The target was a bacterial four-helix bundle protein, possibly one domain of a longer chain, with the sequence: MGNYKELIVWQKSVDLVTDIYSCTKNFPKEELYSLTSQIRRSSISIPSNIAEGHSRRSQIDYLQFLKIARGSCAEFETQLIISKNLNYLNTDEFDHLSKKSEEIAKMLNALITKLQTNS

Its site was a largely helical surface, approached by a 71-residue minibinder that started as: MSSERRKAVLREYLRQQIESMRDYLDEEVAEEIIAELYEMDEEELEDFAMAMAGNEELLERGLAEAEESLQ

Structure prediction before any mutation:
């Protein structure tokens, strides 16, 4: 099944990857193998786990992968806060990325709740 | 498994995950992600692959499938 690409939450999470790669291009070179790499990796793991869970034939597996994606959102959000506190992101960049991350997390929570109540 | 073989399997696993979303990424971003895989050492590749897989059991399964695709 390839219809996970029609999920709004998946589409938004892929857009977030694009945004973070753009925003982190100007991070200090010293962070390239540290914070820059970490936040880019956490952003990529969100859509990857949504797609993996959606492709599974088991709702238990789907639910598990959605919870992993939600955890990646929390990790990403923590890294955004660190980036803001270090002044690597300005207020507009932080607000933009944070709103997208929060929206994705809310969509994931809604899906998780829906799957848990359909048992 | 040698370190070089392990890194190749890890890169292939990660490349497959990126390929699944490639149509929705800017080509420049997708190419940058792929290029980064060749800059990472084994520990970095392991960490990234773990983040993508979510747990060790799923990672080992994904790596086994990626290794078969390299044959």
């Amino acid at each position: 099944m390839g219809n996970y690409k029609e999920l709004i939450v998946w589409q938004k999470s892929v857009d977030l990857v694009t945004d973070i790669y753009s925003c982190t291009k100007n991070f200090p070179k010293e962070e390239l193998y540290s914070l820059t790499s970490q936040i880019r990796r956490s952003s990529i793991s969100i859509p990857s786990n949504i797609a993996e869970g959606h492709s599974r034939r088991s709702q238990i597996d789907y639910l598990q992968f959605l919870k992993i994606a939600r955890g990646s959102c929390a990790e990403f959000e923590t890294q955004l806060i660190i980036s803001k506190n270090l002044n690597y992101l300005n207020t507009d960049e932080f607000d933009h990325l944070s709103k997208k991350s929060e929206e994705i997390a809310k969509m994931l929570n809604a899906l998780i709740t829906k799957l848990q109540t359909n048992s | 498994m040698s370190s070089e073989r392990r890194k190749a399997v890890l890169r292939e696993y990660l490349r497959q995950q990126i390929e699944s979303m490639r149509d929705y990424l800017d080509e420049e971003v997708a190419e940058e992600i792929i290029a980064e895989l060749y800059e990472m050492d084994e520990e970095e590749l392991e960490d990234f692959a773990m983040a993508m897989a979510g747990n060790e059991e799923l990672l080992e399964r994904g790596l086994a499938e990626a290794e078969e695709s390299l044959q």

The site combined nonpolar target residues (W10, V14, Y21, I44, F65) with basic ones (K5, R40, R41, R56). All structures and outcomes were computed by prediction, and nothing was measured in a laboratory. Each mutant was built from the best design so far, the template, and compared with it.

The first mutant, carrying E32V and E36A, was predicted to underperform the template. Both glutamates, on the binder's second helix, had packed against target Y21 and formed salt bridges with target R40, and E36 had also hydrogen-bonded to Y21. No reliable complex emerged, plausibly because neither replacement could pair with the arginine.

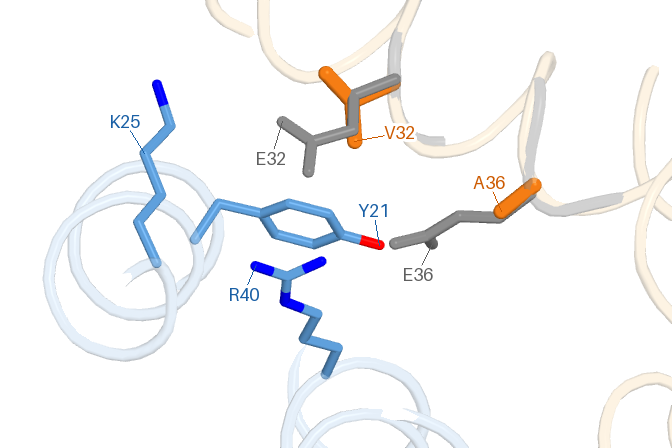
E32V and E36A overlaid on the earlier pose near target Y21, K25 and R40, with old side chains gray, new ones orange and target residues blue. In every panel, a dashed line is a polar contact in that particular model; only those that persist from model to model count as bonds in the text.

With L25R and E32Y, the binder was expected to bind more loosely, and its placement became uncertain. Binder L25, in a loop, had rested on target V14 and V17, an unlikely home for a charge, while tyrosine could not replace the salt bridge to target R40.

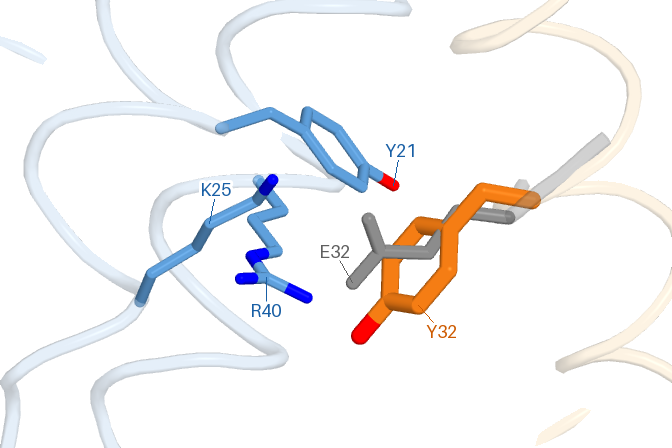
E32Y overlaid on the earlier pose near target Y21, K25 and R40.

Following M52Q, predicted binding was worse, with no dependable pose. This third-helix methionine had packed on target I44, S45 and S48, with a backbone hydrogen bond to N49. Glutamine is similar in length, so its polarity was the likelier problem.

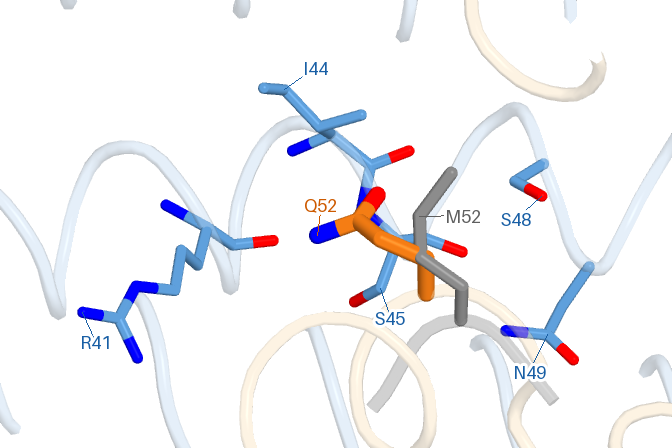
M52Q overlaid on the earlier pose near target I44, S45, S48 and N49.

L25M with E28D was predicted to be detrimental. Binder L25 had covered target V14 and V17, whereas E28 only grazed target K25. The mutant could not be placed reliably, which the contacts did not explain for such conservative mutations.

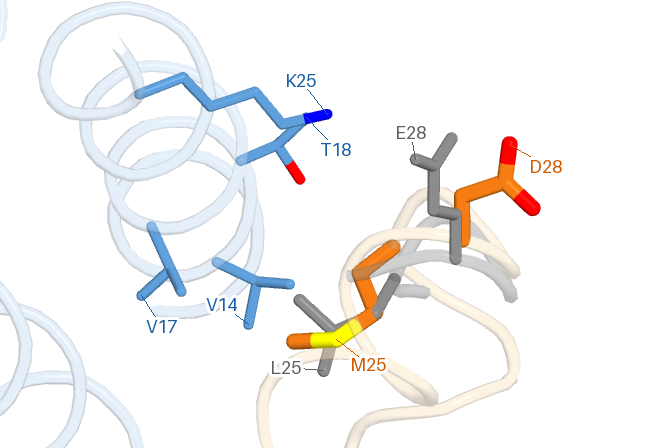
L25M and E28D near target V14, V17, T18 and K25.

For M52V with N55L, predicted affinity rose sharply. Valine kept only the packing on target S48, but the loop leucine packed on target Q64 and F65, where asparagine had merely brushed Q64. The binder's backbone also gained hydrogen bonds to target K5 and N49. New nonpolar coverage plausibly helped, although neither mutation was isolated. This mutant became the template.

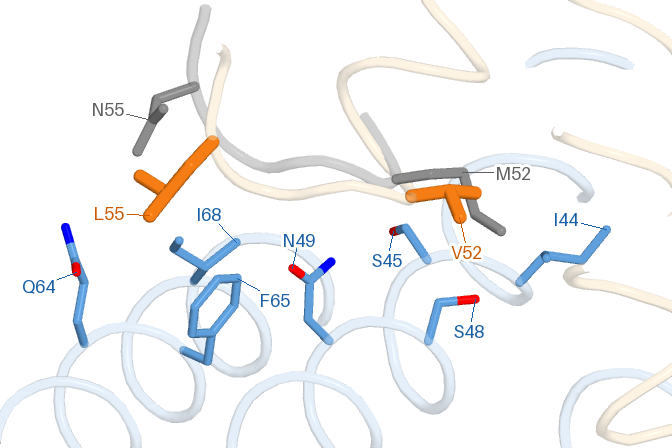
M52V and N55L near target S48, Q64 and F65.

When the binder took on Y24R and A51M, its modelled engagement was enhanced. The first-helix tyrosine had packed on target K5 and W10; arginine lay along W10, Q11 and V14 and formed a salt bridge with D15. Binder M51 kept alanine's backbone bond to target N49 and added packing on R41, S42 and S45. Nearby, binder D23 paired with target K5, and D26 engaged target T18. Either mutation could have contributed, and both were carried forward.

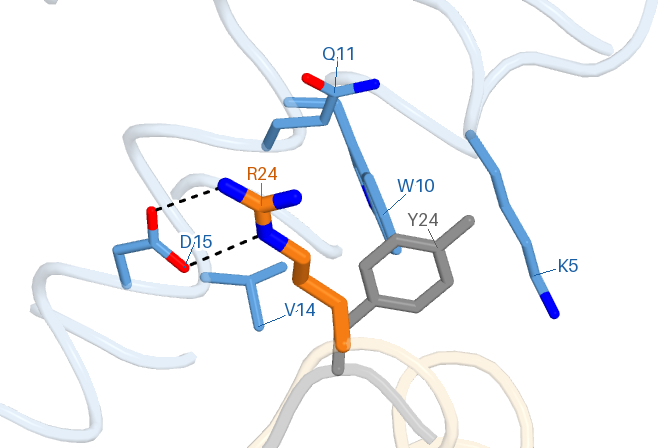
Y24R near target K5, W10, Q11, V14 and D15.

The mutant carrying F48Y and R61E was predicted to fall short of the template. Tyrosine packed on target R41 and I44 as phenylalanine had. Glutamate removed a like-charge encounter between the binder's fourth helix and target R56, but found no steady partner. Contacts with target T18 and S42 were lost elsewhere, so relieving an apparent repulsion did not suffice.

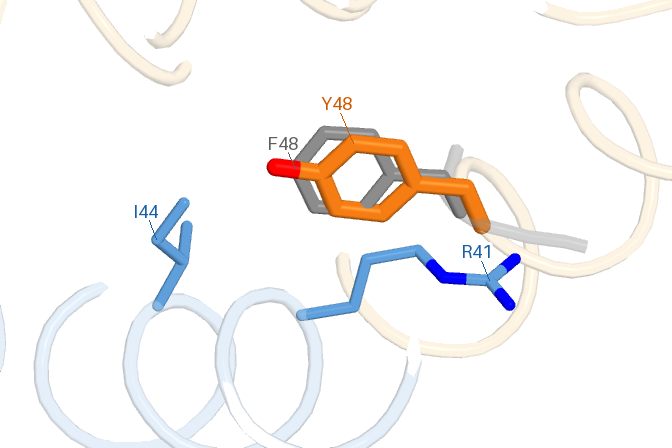
F48Y near target R41 and I44.

With D26S, the binder was expected to bind about as before. The loop aspartate had packed on target T18 and hydrogen-bonded to it through the backbone. Serine scarcely reached T18, suggesting that this contact was dispensable. The template was retained.

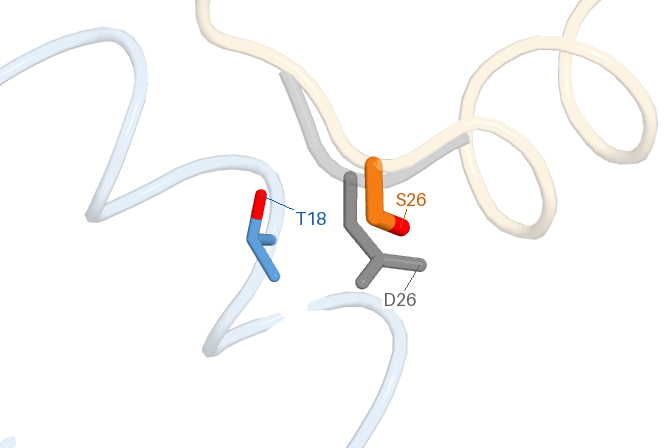
D26S near target T18.

Following E36D and L55N, the target was predicted to be bound less well. Aspartate kept the hydrogen bond to target Y21 and the salt bridge to R40, but not the packing on Y21. Asparagine gave up leucine's hold on target Q64 and F65, and binder M21 shifted from target W10 to S48. Either loss of packing might have been responsible.

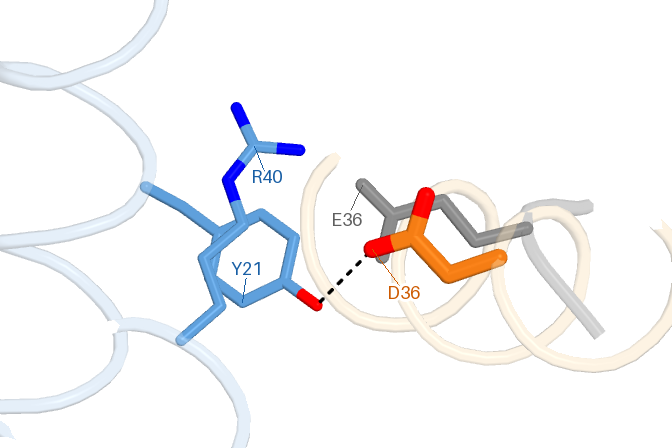
E36D near target Y21 and R40.

E39N with E44L was predicted to be strongly detrimental, and gave no credible pose. Both binder glutamates had only skimmed target Y33, with E44 also near target R41. These faint contacts did not explain the result, though losing acidic charge beside a basic surface may have mattered.

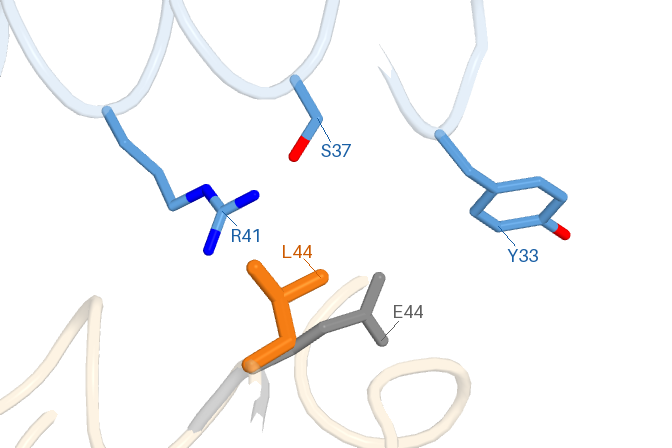
E44L overlaid on the earlier pose near target Y33, S37 and R41.

For L58T, predicted affinity went up. The fourth-helix leucine had packed on target E52 and F65. Threonine released F65, stayed against E52 and hydrogen-bonded to target R56, which also gained a salt bridge from binder E57. A small polar side chain apparently suited this charged edge, and the mutant became the template.

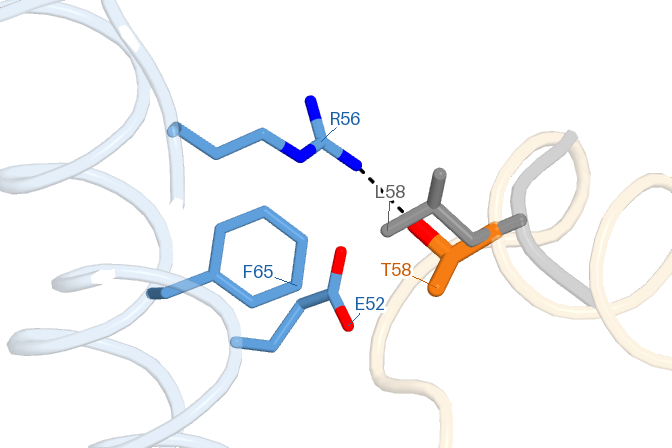
L58T near target E52, R56 and F65.

When the binder took on R24H and V52R, its modelled engagement was severely impaired, and no pose was trustworthy. Histidine, shorter and mostly neutral, was unlikely to reproduce arginine's packing on target W10, Q11 and V14 or its salt bridge to D15. Meanwhile, a long charged side chain replaced the valine against target S48.

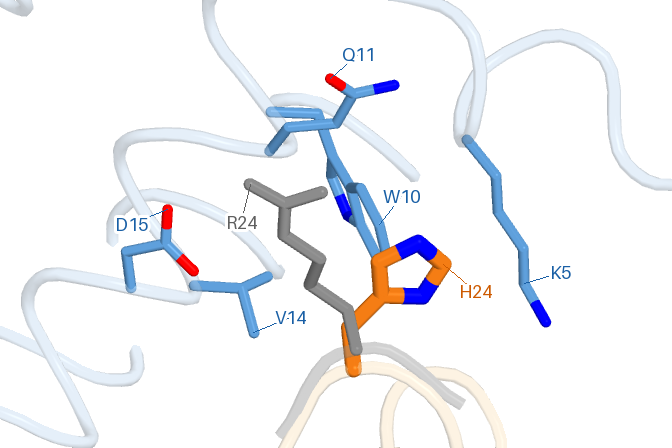
R24H near target K5, W10, Q11, V14 and D15.

The mutant carrying V29A and E36H was predicted to underperform the template by a wide margin. Binder V29 had packed on target T18 and Y21, and E36 had linked target Y21 and R40. Removing both bulk and negative charge around that tyrosine probably explained why no reliable complex formed.

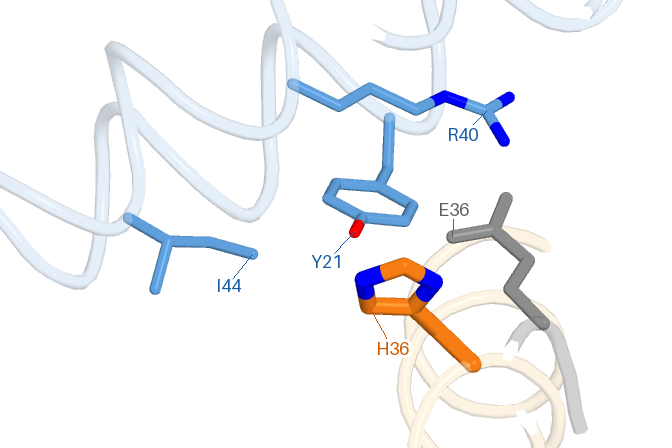
E36H near target Y21, R40 and I44.

With E39A, expected binding was essentially unchanged. A marginal contact with target Y33 disappeared, and the template was retained. Binder E39 thus seemed expendable, casting suspicion for the earlier double mutant on E44L, although asparagine at 39 was never tested alone.

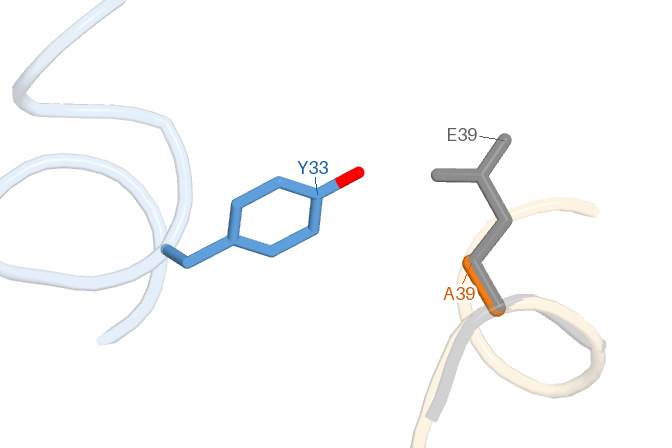
E39A near target Y33.

Following A53L, predicted binding was much worse. The third-helix alanine had sat lightly against target N49 and F65. Leucine packed on target E52, and neighbouring backbone hydrogen bonds appeared, but binder V52 lost its packing on target S48 and E57 its salt bridge to target R56. The extra bulk probably displaced this segment.

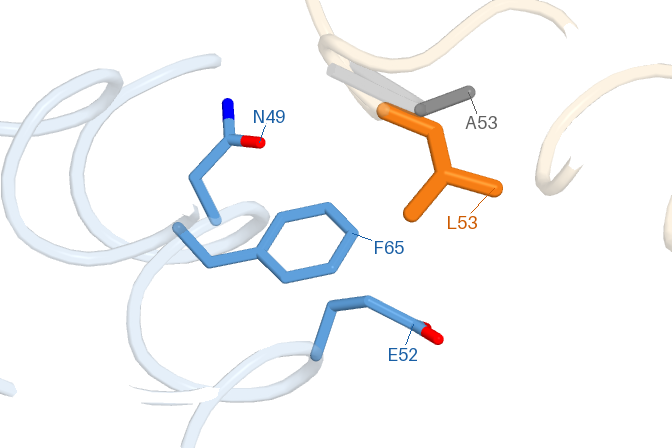
A53L near target N49, E52 and F65.

M21V was predicted to be detrimental. The first-helix methionine had spanned target W10, V14 and P47, and valine no longer reached P47. Binder V52 also lost its packing on target S48. Length therefore appeared to matter in this hydrophobic patch.

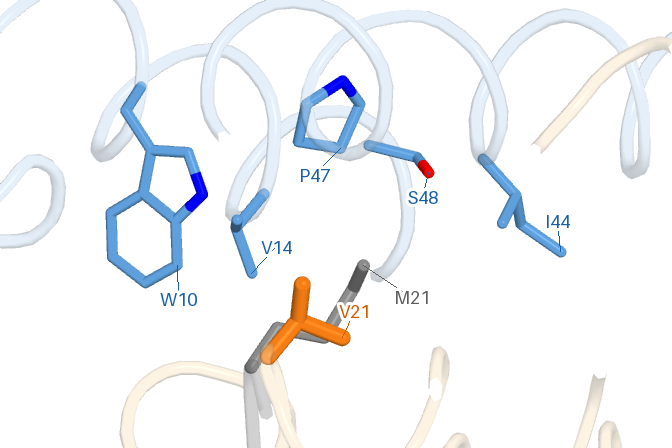
M21V near target W10, V14, I44, P47 and S48.

For L25Y with E32D, predicted affinity dropped steeply, and the pose became uncertain. A bulky ring replaced the leucine on target V14 and V17, while a shorter acid replaced the glutamate on target Y21 and R40. Crowding or lost reach could each have accounted for this.

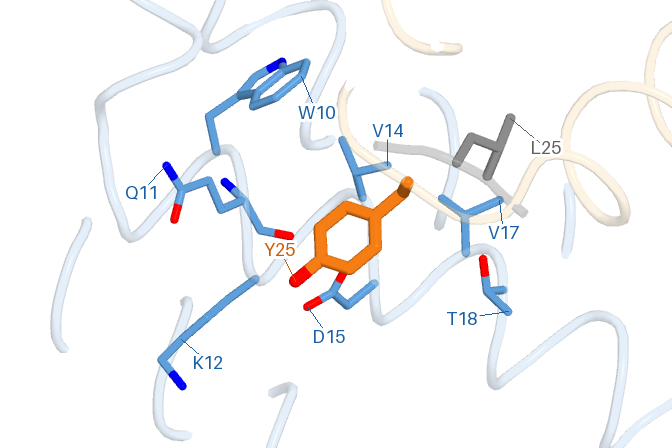
L25Y overlaid on the earlier pose near target V14, V17 and T18.

When the binder took on D26E, its modelled engagement was preserved. Glutamate packed on target T18 without the backbone hydrogen bond. Like serine, it suggested a tolerant position, and the template stayed unchanged.

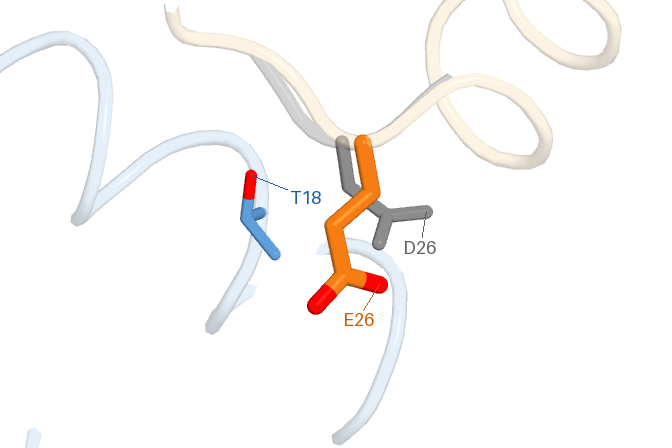
D26E near target T18.

The mutant carrying E36D alone was predicted to match the template and was not adopted. Aspartate again lost packing on target Y21 while keeping the hydrogen bond and the salt bridge to R40. Although the template had since changed, this pointed to L55N as the likelier cause of the earlier paired decline.

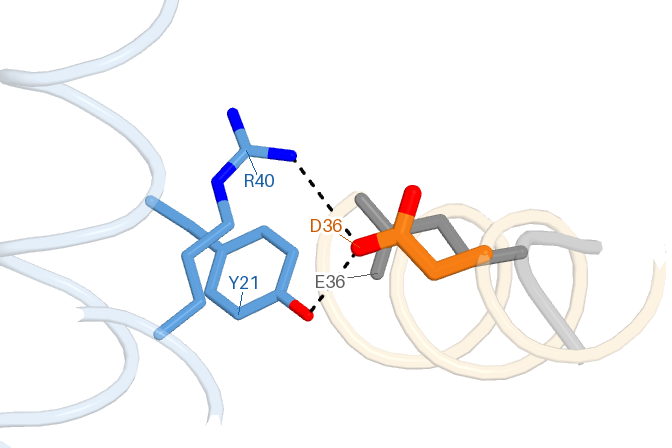
E36D near target Y21 and R40.

The best design overall combined Y24R, A51M, M52V, N55L and L58T. It had a confidently modelled interface and was predicted to bind far better than the start, with the sequence: MSSERRKAVLREYLRQQIESMRDRLDEEVAEEIIAELYEMDEEELEDFAMMVAGLEETLERGLAEAEESLQ

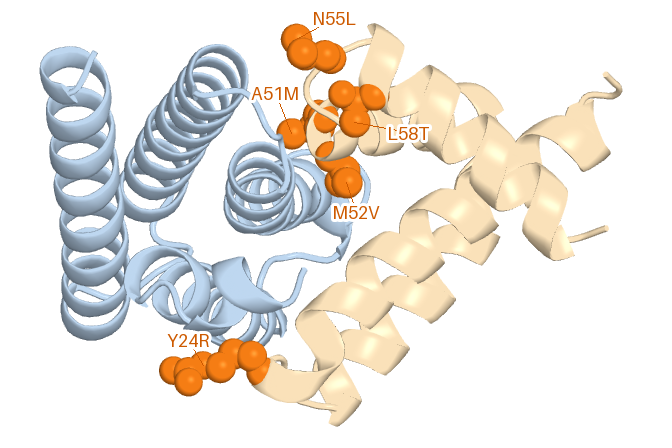
The final complex, with the target pale blue, the binder pale orange and side chains that differ from the start as orange spheres.

The predictions favored a long hydrophobic side chain at binder position 21, reaching target W10, V14 and P47, and leucine at 25, over target V14 and V17. Around target Y21 and R40, they favored nonpolar packing from binder V29 and I33, glutamate at 32 and either acid at 36. Binder F48 and M51 covered the stretch from target R41 to S45, a nonpolar residue at 52 met target S48, and leucine at 55 covered target Q64, F65 and I68. At the charged edges, the preferred designs had arginine at 24 for target D15 and threonine at 58 for target R56. Binder positions 26 and 39 appeared tolerant.

The clearest things to avoid were shortening binder M21, placing glutamine at 52 and enlarging A53 to leucine. On the weaker evidence of paired mutations, the predictions also disfavored replacing binder L25, E32, E44 or L55, or removing the acid at 36.